A binder for this site on the GGDEF domain-containing protein from Aeromonas faces a mixed surface: greasy side chains from a sheet and its neighbouring helices, interspersed with threonines and bordered by acids. The chemical problem is to cover the nonpolar parts without stranding polar groups away from water.

The target sequence is: MQERLGHYTRASLALLFIDLDGFKQINDTHGHEAGDAVLREVAARLQASIRQTDTAARLGGDEFTVILENIKHGIPDANMLAQKILETLQHPIQLDSVTATISASIGISMHHPYDERSADQLVNTADSAMYTAKHAGKNQVCVHK

The starting minibinder, 63 residues long, is: MEEIFFYHKGKLVAKMEIYKNEKGEFRITIYLIDGSDLTPKQVARIMVELYFLFFEYVEEMNQ

The predicted pose of the binder on its target:
């Protein structure tokens, strides 16, 4: 893999790490098919919440990421979209004969124009912010610069 | 269209396609081919690196 240390580009980027709160409990209570249905619904809601230029992906298990490019106002814009994502993920999910409620913990890191930080540093920062959100009570967004 | 392949420990894990849409705008599509041996953070790093390469490509093509 090509390593890029620091970035000289004029582009801005936000990286969102999303961890579903209580996903293990859904699997334990309703089985793996219910868990898979939750993951599919979450993926659909994320795709519906982002723009054509943004990217959403499932990282594995109950973790997702969103990459936002072309952020006009920096952190306020990234935070506003993260809040919208958090709100849409809280709507009940229909599972056959039962509904499930789930929330998420979201961490945000920012790559500013001419930011010298590497991809690893941006990822580690987003992961740290997500960890902070989880331990501050879950169901929230934390931003680390 | 350009295709860029990314390997981790000799295993093909991702592909990036860069193309122009009908409006002449550069676009990127990222395919996760096999991330089974990767941690969530490693997958995220690859995606960020691919976006950085895409930004570079676009800047070079516009010069």
């Amino acid at each position: 893999m090509q390593e890029r240390l620091g970035h000289y580009t004029r582009a801005s980027l936000a990286l969102l790490f999303i961890d579903l709160d209580g996903f293990k409990q859904i699997n334990d209570t309703h089985g793996h098919e219910a868990g898979d249905a939750v993951l599919r619904e979450v993926a659909a809601r994320l795709q519906a919440s982002i723009r054509q230029t943004d990217t959403a992906a499932r990282l594995g298990g109950d973790e997702f990421t969103v990459i936002l490019e072309n952020i006009k106002h920096g952190i306020p814009d990234a935070n506003m979209l993260a809040q919208k994502i958090l709100e849409t993920l809280q709507h009940p999910i229909q599972l056959d004969s039962v509904t499930a409620t789930i929330s998420a913990s979201i961490g945000i890191s920012m790559h500013h124009p001419y930011d010298e930080r590497s991809a690893d540093q941006l990822v580690n920062t987003a992961d740290s912010a997500m960890y902070t959100a989880k331990h501050a009570g879950k169901n929230q967004v934390c931003v680390h610069k | 269209m350009e295709e860029i392949f990314f390997y981790h420990k000799g295993k093909l894990v991702a592909k990036m396609e860069i193309y122009k849409n009908e409006k002449g705008e550069f676009r990127i599509t990222i395919y996760l081919i096999d991330g089974s041996d990767l941690t969530p953070k490693q997958v995220a790093r690859i995606m960020v690196e691919l976006y950085f390469l895409f930004f570079e490509y676009v800047e070079e093509m516009n010069q």

Nothing here is measured; all structures and effects on binding are computed. Each round makes one or two swaps in the binder and is compared with the baseline, the best design so far.

Q: Will the target be bound less tightly after swapping arginine 45 to lysine and leucine 53 to glutamate?

A: No, about equally tightly in the prediction, so the baseline stays. On the binder's helix, Lys45 preserves the salt bridge to target Asp120 but loses contact with Ala119. Glu53 gives up a glancing touch on target Arg4.

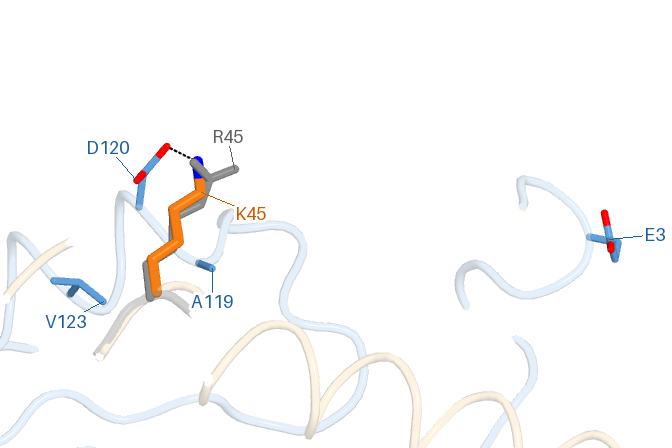
Arginine 45 to lysine, with the old side chain gray, the new one orange, and target residues including Ala119 and Asp120 blue. The close-ups each come from a single predicted structure, whose polar contacts are dashed; the text follows the consensus of the predictions, so the two can differ.

Q: What is the predicted effect of glutamate 49 to threonine on binding?

A: Negative, and the swap is dropped. Glu49 rests against target Arg4 and Ala119, which a short, branched threonine may not reach. The variant cannot be placed reliably, so this is conjecture.

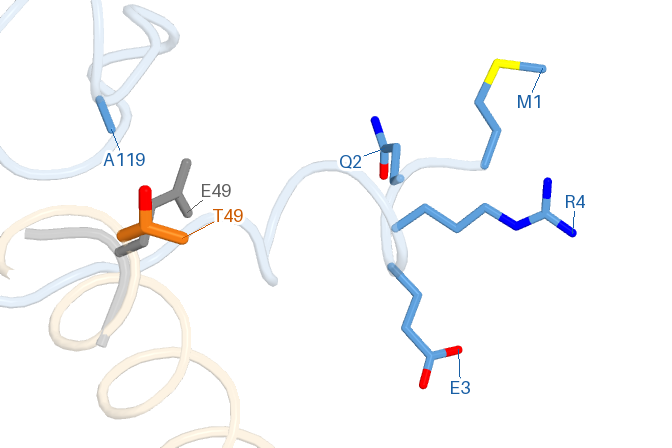
Glutamate 49 to threonine, near target Arg4 and Ala119.

Q: Do methionine 47 to glutamine and valine 48 to leucine raise predicted binding?

A: They don't; they lower it, and neither is kept. Met47 lies on target Ala57, Thr65 and Ile67, and Val48 on Leu15 and Ala119. Added polarity or bulk could be responsible, but no dependable structure shows which.

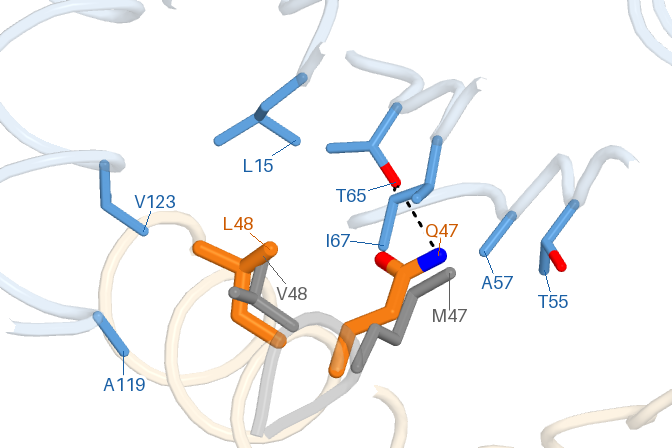
Methionine 47 to glutamine and valine 48 to leucine, near target Leu15 and Ile67.

Q: Are valine 43 to threonine and glutamate 56 to alanine together predicted to enhance, reduce or preserve affinity?

A: Enhance it, and both enter the baseline. Thr43 sits on target Leu59 as valine does. Ala56 loses glutamate's hydrogen bond and packing with target Tyr8 and only brushes Leu5. These contacts don't explain the gain.

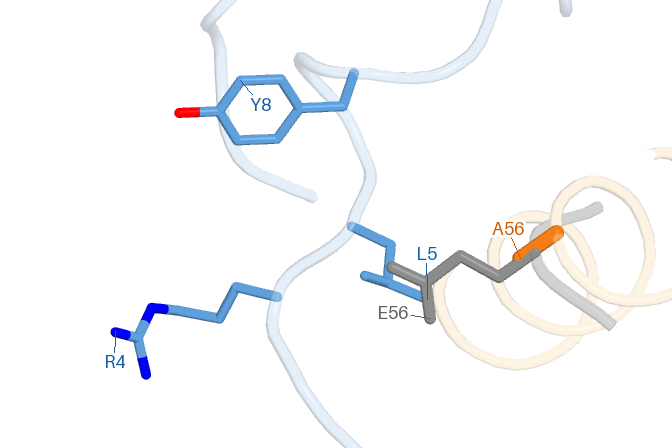
Glutamate 56 to alanine, near target Leu5 and Tyr8.

Q: Will the target be held less tightly after valine 48 to serine and phenylalanine 52 to glutamine?

A: Yes, far less tightly by prediction, so both are discarded. In the baseline, Val48 meets target Leu15, Ala119 and Leu122, while Phe52 meets Gly6, His111 and Ala119. The variant's placement is uncertain, but polar side chains probably suit this largely nonpolar patch poorly.

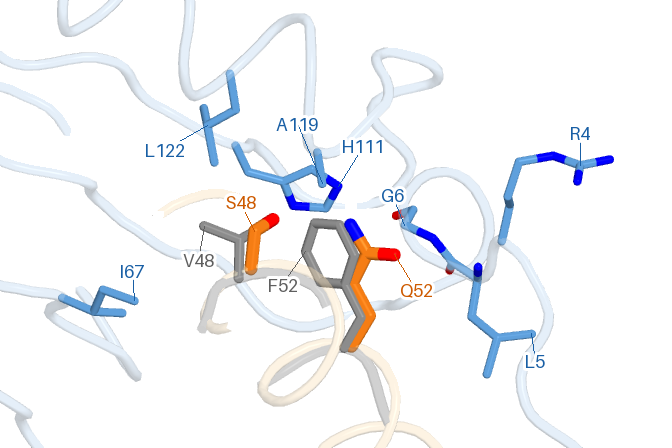
Valine 48 to serine and phenylalanine 52 to glutamine, overlaid on the earlier pose near target His111, Ala119 and Leu122.

Q: How does returning alanine 56 to glutamate affect modelled binding?

A: Neutrally, so Ala56 stays. The binder shifts, Glu56 forms a salt bridge with target Arg4, and Pro40 gains contact with target Glu63. Since undoing this swap makes little difference, Thr43 may account for the earlier gain.

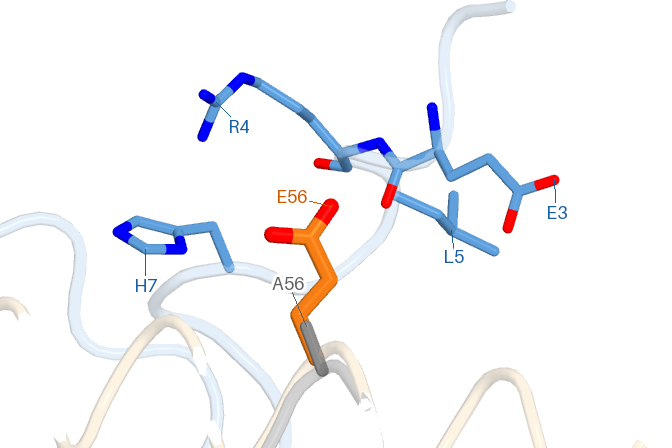
Alanine 56 to glutamate, near target Arg4 and Leu5.

Q: Does phenylalanine 6 to arginine raise predicted binding?

A: It does, by a large margin, and Arg6 is carried forward. On the binder's first strand, Phe6 leans on target Gln2, whereas arginine finds no lasting partner on the target. The contacts leave this improvement unexplained.

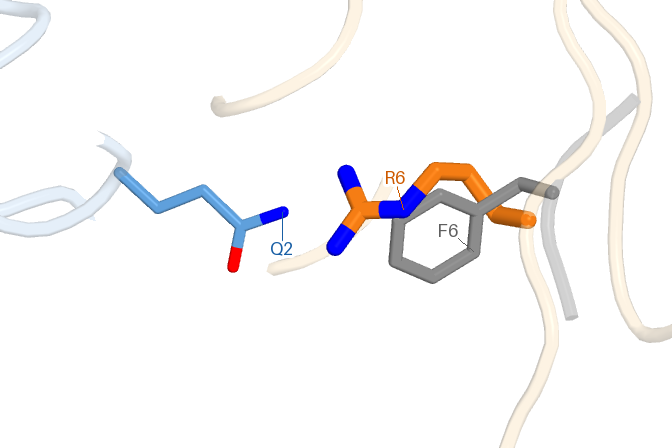
Phenylalanine 6 to arginine, with target Gln2.

Q: How do lysine 41 to arginine and phenylalanine 52 to histidine rate: affinity-enhancing, reducing or neutral?

A: Strongly affinity-reducing, as computed, and the baseline stands. Lys41 forms a salt bridge with target Asp127 and a hydrogen bond with Asn124, while Phe52 covers target His111 and Ala119. No trustworthy arrangement emerges, and this round alone cannot separate the swaps.

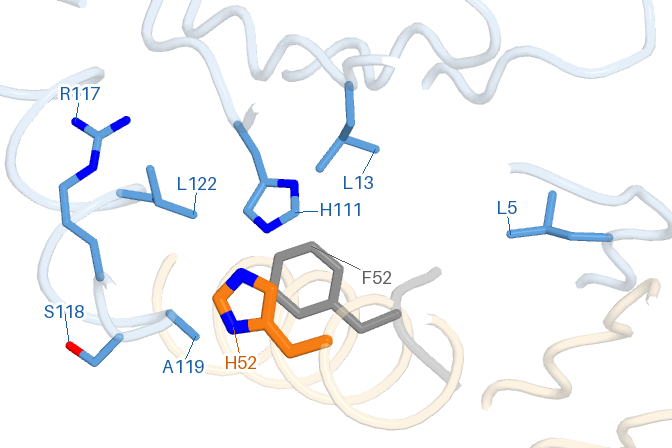
Phenylalanine 52 to histidine, near target His111, Ala119 and Leu122.

Q: Will the target be bound less tightly after phenylalanine 52 to leucine?

A: Yes, less tightly in the prediction, so Phe52 remains. Leucine reaches target His111 but loses Gly6 and Ala119, and binder Tyr51 loses its hydrogen bond to the backbone of target Thr55. Being nonpolar seems insufficient without the ring's breadth.

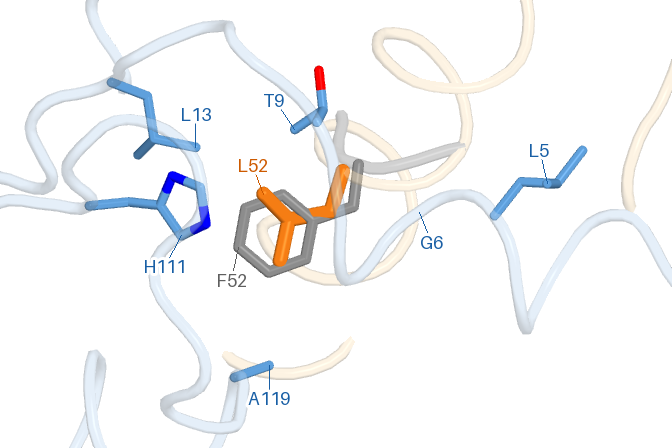
Phenylalanine 52 to leucine, near target Gly6, His111 and Ala119.

Q: What is the computed effect on binding of lysine 41 to arginine alone?

A: Neutral, and Lys41 stays. Arginine retains the packing on target Val123 and the salt bridge with Asp127, though not the hydrogen bond to Asn124. This points to His52 as the likely cause of the earlier pair's large loss.

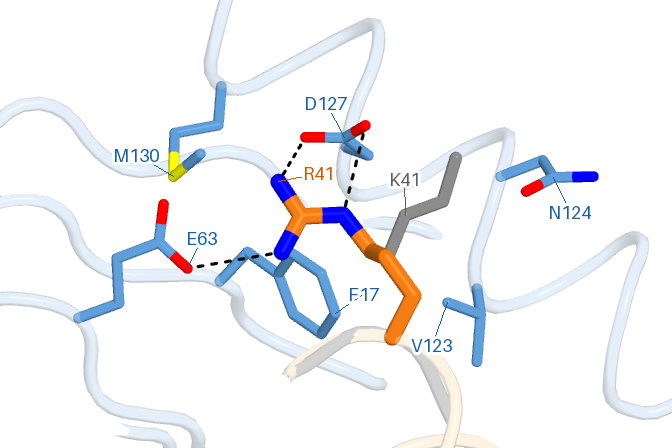
Lysine 41 to arginine, near target Val123, Asn124 and Asp127.

Q: Does tyrosine 51 to glutamine raise predicted binding?

A: It doesn't; binding is flat and the baseline unchanged. Tyr51 lies across target Leu13, Thr55, Ile67 and Glu69, hydrogen bonding to Thr55 and the Thr53 backbone. Glutamine keeps Leu13 and Ile67 and bonds to Glu69 instead, apparently an even trade.

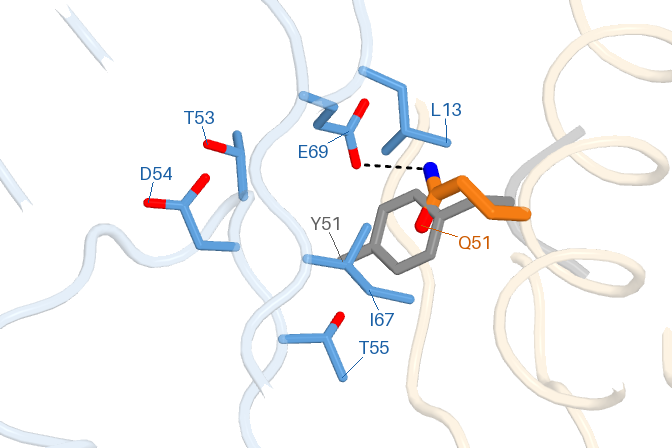
Tyrosine 51 to glutamine, near target Leu13, Thr55, Ile67 and Glu69.

Q: Is isoleucine 28 to asparagine expected to be affinity-enhancing, reducing or neutral?

A: Affinity-enhancing, and Asn28 joins the baseline. On the binder's third strand, isoleucine grazes target Thr53, while asparagine grazes Thr55 and Glu69. An amide may suit these polar neighbours, though such faint contacts are thin evidence.

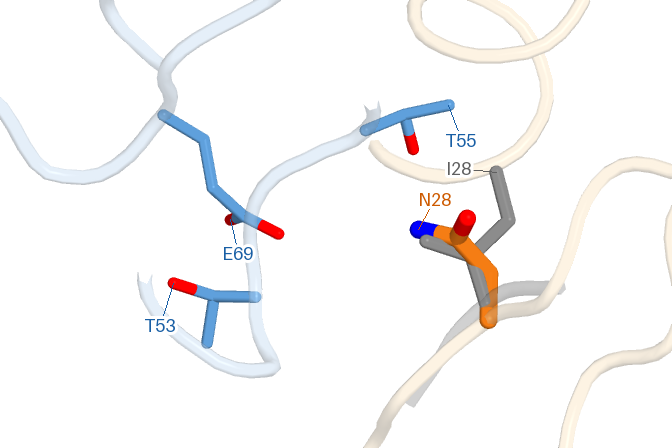
Isoleucine 28 to asparagine, near target Thr53, Thr55 and Glu69.

Q: Will the target be held less tightly after glycine 35 to isoleucine and tyrosine 51 to lysine?

A: No, more tightly by prediction, and both are kept. Lys51 preserves packing on target Leu13 and Ile67 and a hydrogen bond to Thr55, and adds a salt bridge with Glu69. Binder Asn28 now hydrogen bonds to that glutamate too. In a binder loop, Ile35 skims target Arg58 and Leu59, where glycine has no stable contact. Lysine's greasy stem and charged tip plausibly match this mixed patch, but neither swap is tested alone.

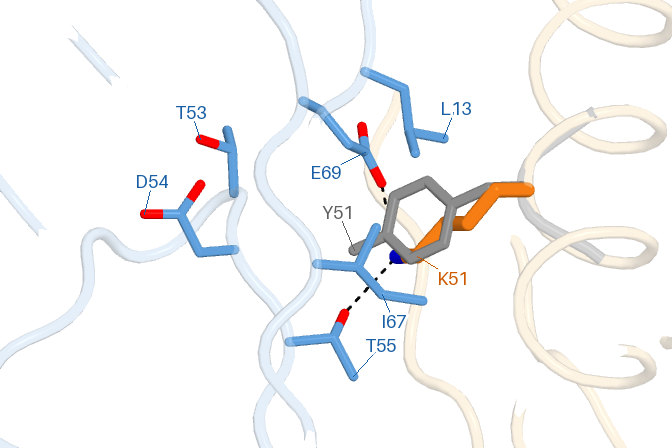
Tyrosine 51 to lysine, near target Leu13, Thr55, Ile67 and Glu69.

Q: What is the predicted effect on binding of alanine 44 to isoleucine with leucine 53 to glutamate?

A: Neutral, so neither is adopted. Ala44 touches target Phe17 and Val123, and isoleucine adds Leu15, Leu59 and Thr65. Glu53 loses leucine's contact with target Leu5. The wider packing brings no net benefit in this pairing.

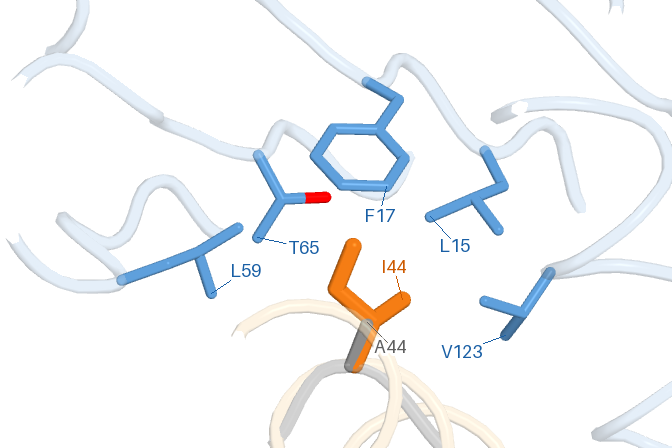
Alanine 44 to isoleucine, near target Leu15, Phe17, Leu59 and Val123.

Q: Do leucine 32 to glutamine and phenylalanine 54 to tyrosine raise modelled binding?

A: They don't; it stays level and the baseline holds. On the third strand, Gln32 replaces light touches on target Ala57 and Arg58 with a hydrogen bond to the Arg58 backbone, perhaps merely replacing one to water. Either ring at binder position 54 scarcely reaches target Glu69.

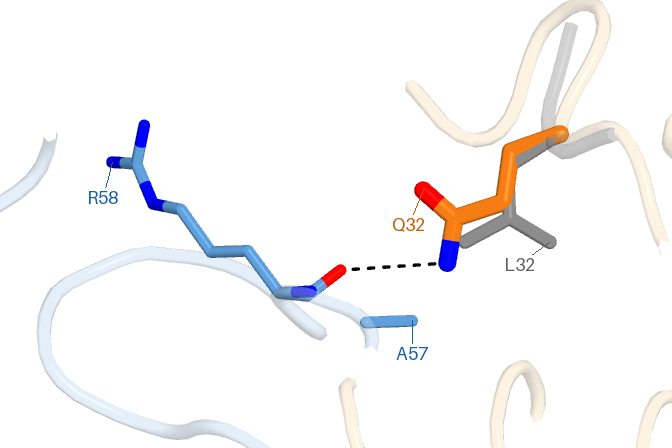
Leucine 32 to glutamine, near target Ala57 and Arg58.

Q: Are glutamate 2 to lysine and phenylalanine 54 to tyrosine affinity-enhancing, reducing or neutral?

A: Affinity-neutral, as computed, and neither is kept. Binder position 2 makes no persistent target contact with either charge, and Tyr54, like phenylalanine, only brushes target Glu69.

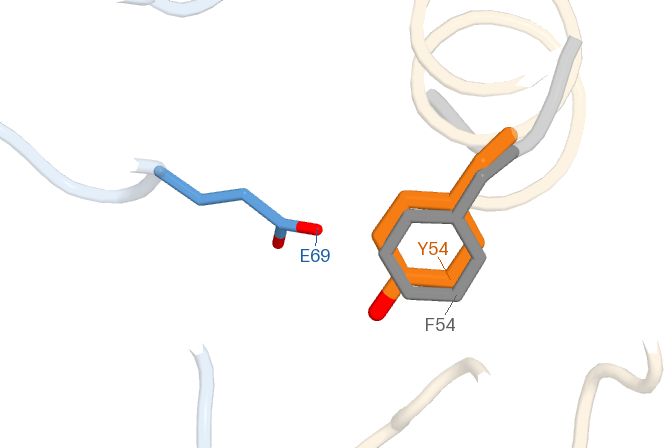
Phenylalanine 54 to tyrosine, with target Glu69.

Q: Will the target be bound less tightly after leucine 53 to glutamate and phenylalanine 54 to tyrosine?

A: No, about as tightly in the prediction, and the baseline stays. Glu53 again lets go of target Leu5, and Tyr54 remains at the fringe of target Glu69. Every pairing with Glu53 comes out level, suggesting the leucine is dispensable.

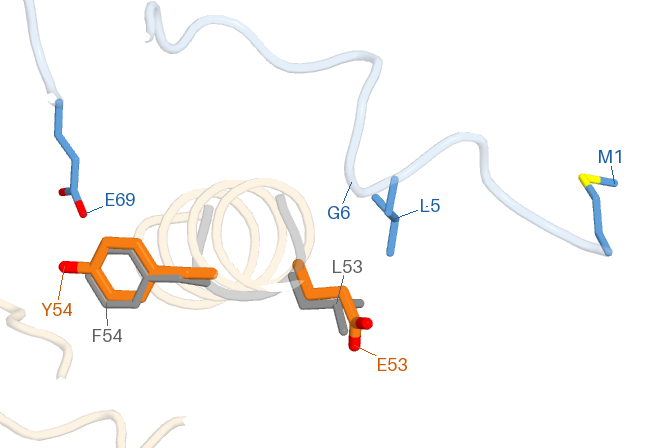
Leucine 53 to glutamate and phenylalanine 54 to tyrosine, near target Leu5 and Glu69.

Q: What is the expected effect of phenylalanine 54 to asparagine on binding?

A: Neutral, so Phe54 stays. The small amide grazes target Glu69 as the ring does, which suggests this position contributes little.

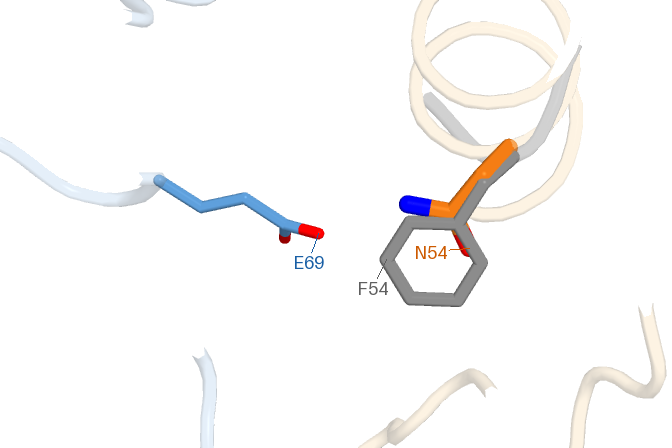
Phenylalanine 54 to asparagine, with target Glu69.

The best design carries Arg6, Asn28, Ile35, Thr43, Lys51 and Ala56, and is predicted to bind far better than the start.

Its sequence is: MEEIFRYHKGKLVAKMEIYKNEKGEFRNTIYLIDISDLTPKQTARIMVELKFLFFAYVEEMNQ

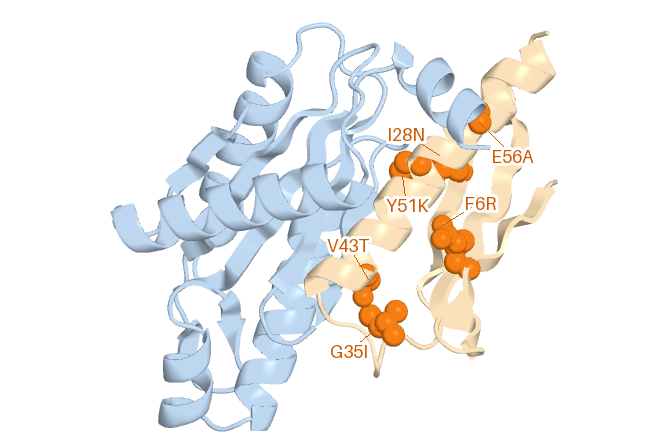
The final complex, with the target pale blue, the binder pale orange, and side chains that differ from the start as orange spheres.

The predictions favor a binder helix with a nonpolar core: Met47 on target Ala57, Thr65 and Ile67, Val48 on target Leu15 and Ala119, and Phe52 on target His111, Ala119 and Leu122. Binder Pro40 and Phe55 extend this face but are untested. Around it, the preferred design sets positive charges against acids, with binder Lys41, Arg45 and Lys51 meeting target Asp127, Asp120 and Glu69 respectively. Lysine or arginine serves at 41 and 45.

The predictions also favor a polar Asn28 near target Glu69 and, for unclear reasons, Arg6 and probably Thr43, while binder positions 2, 32, 53 and 54 tolerate the swaps tried. They argue against making Phe52 smaller or more polar, replacing Glu49 with threonine, or disturbing Met47 and Val48, although those last two are changed only in paired swaps.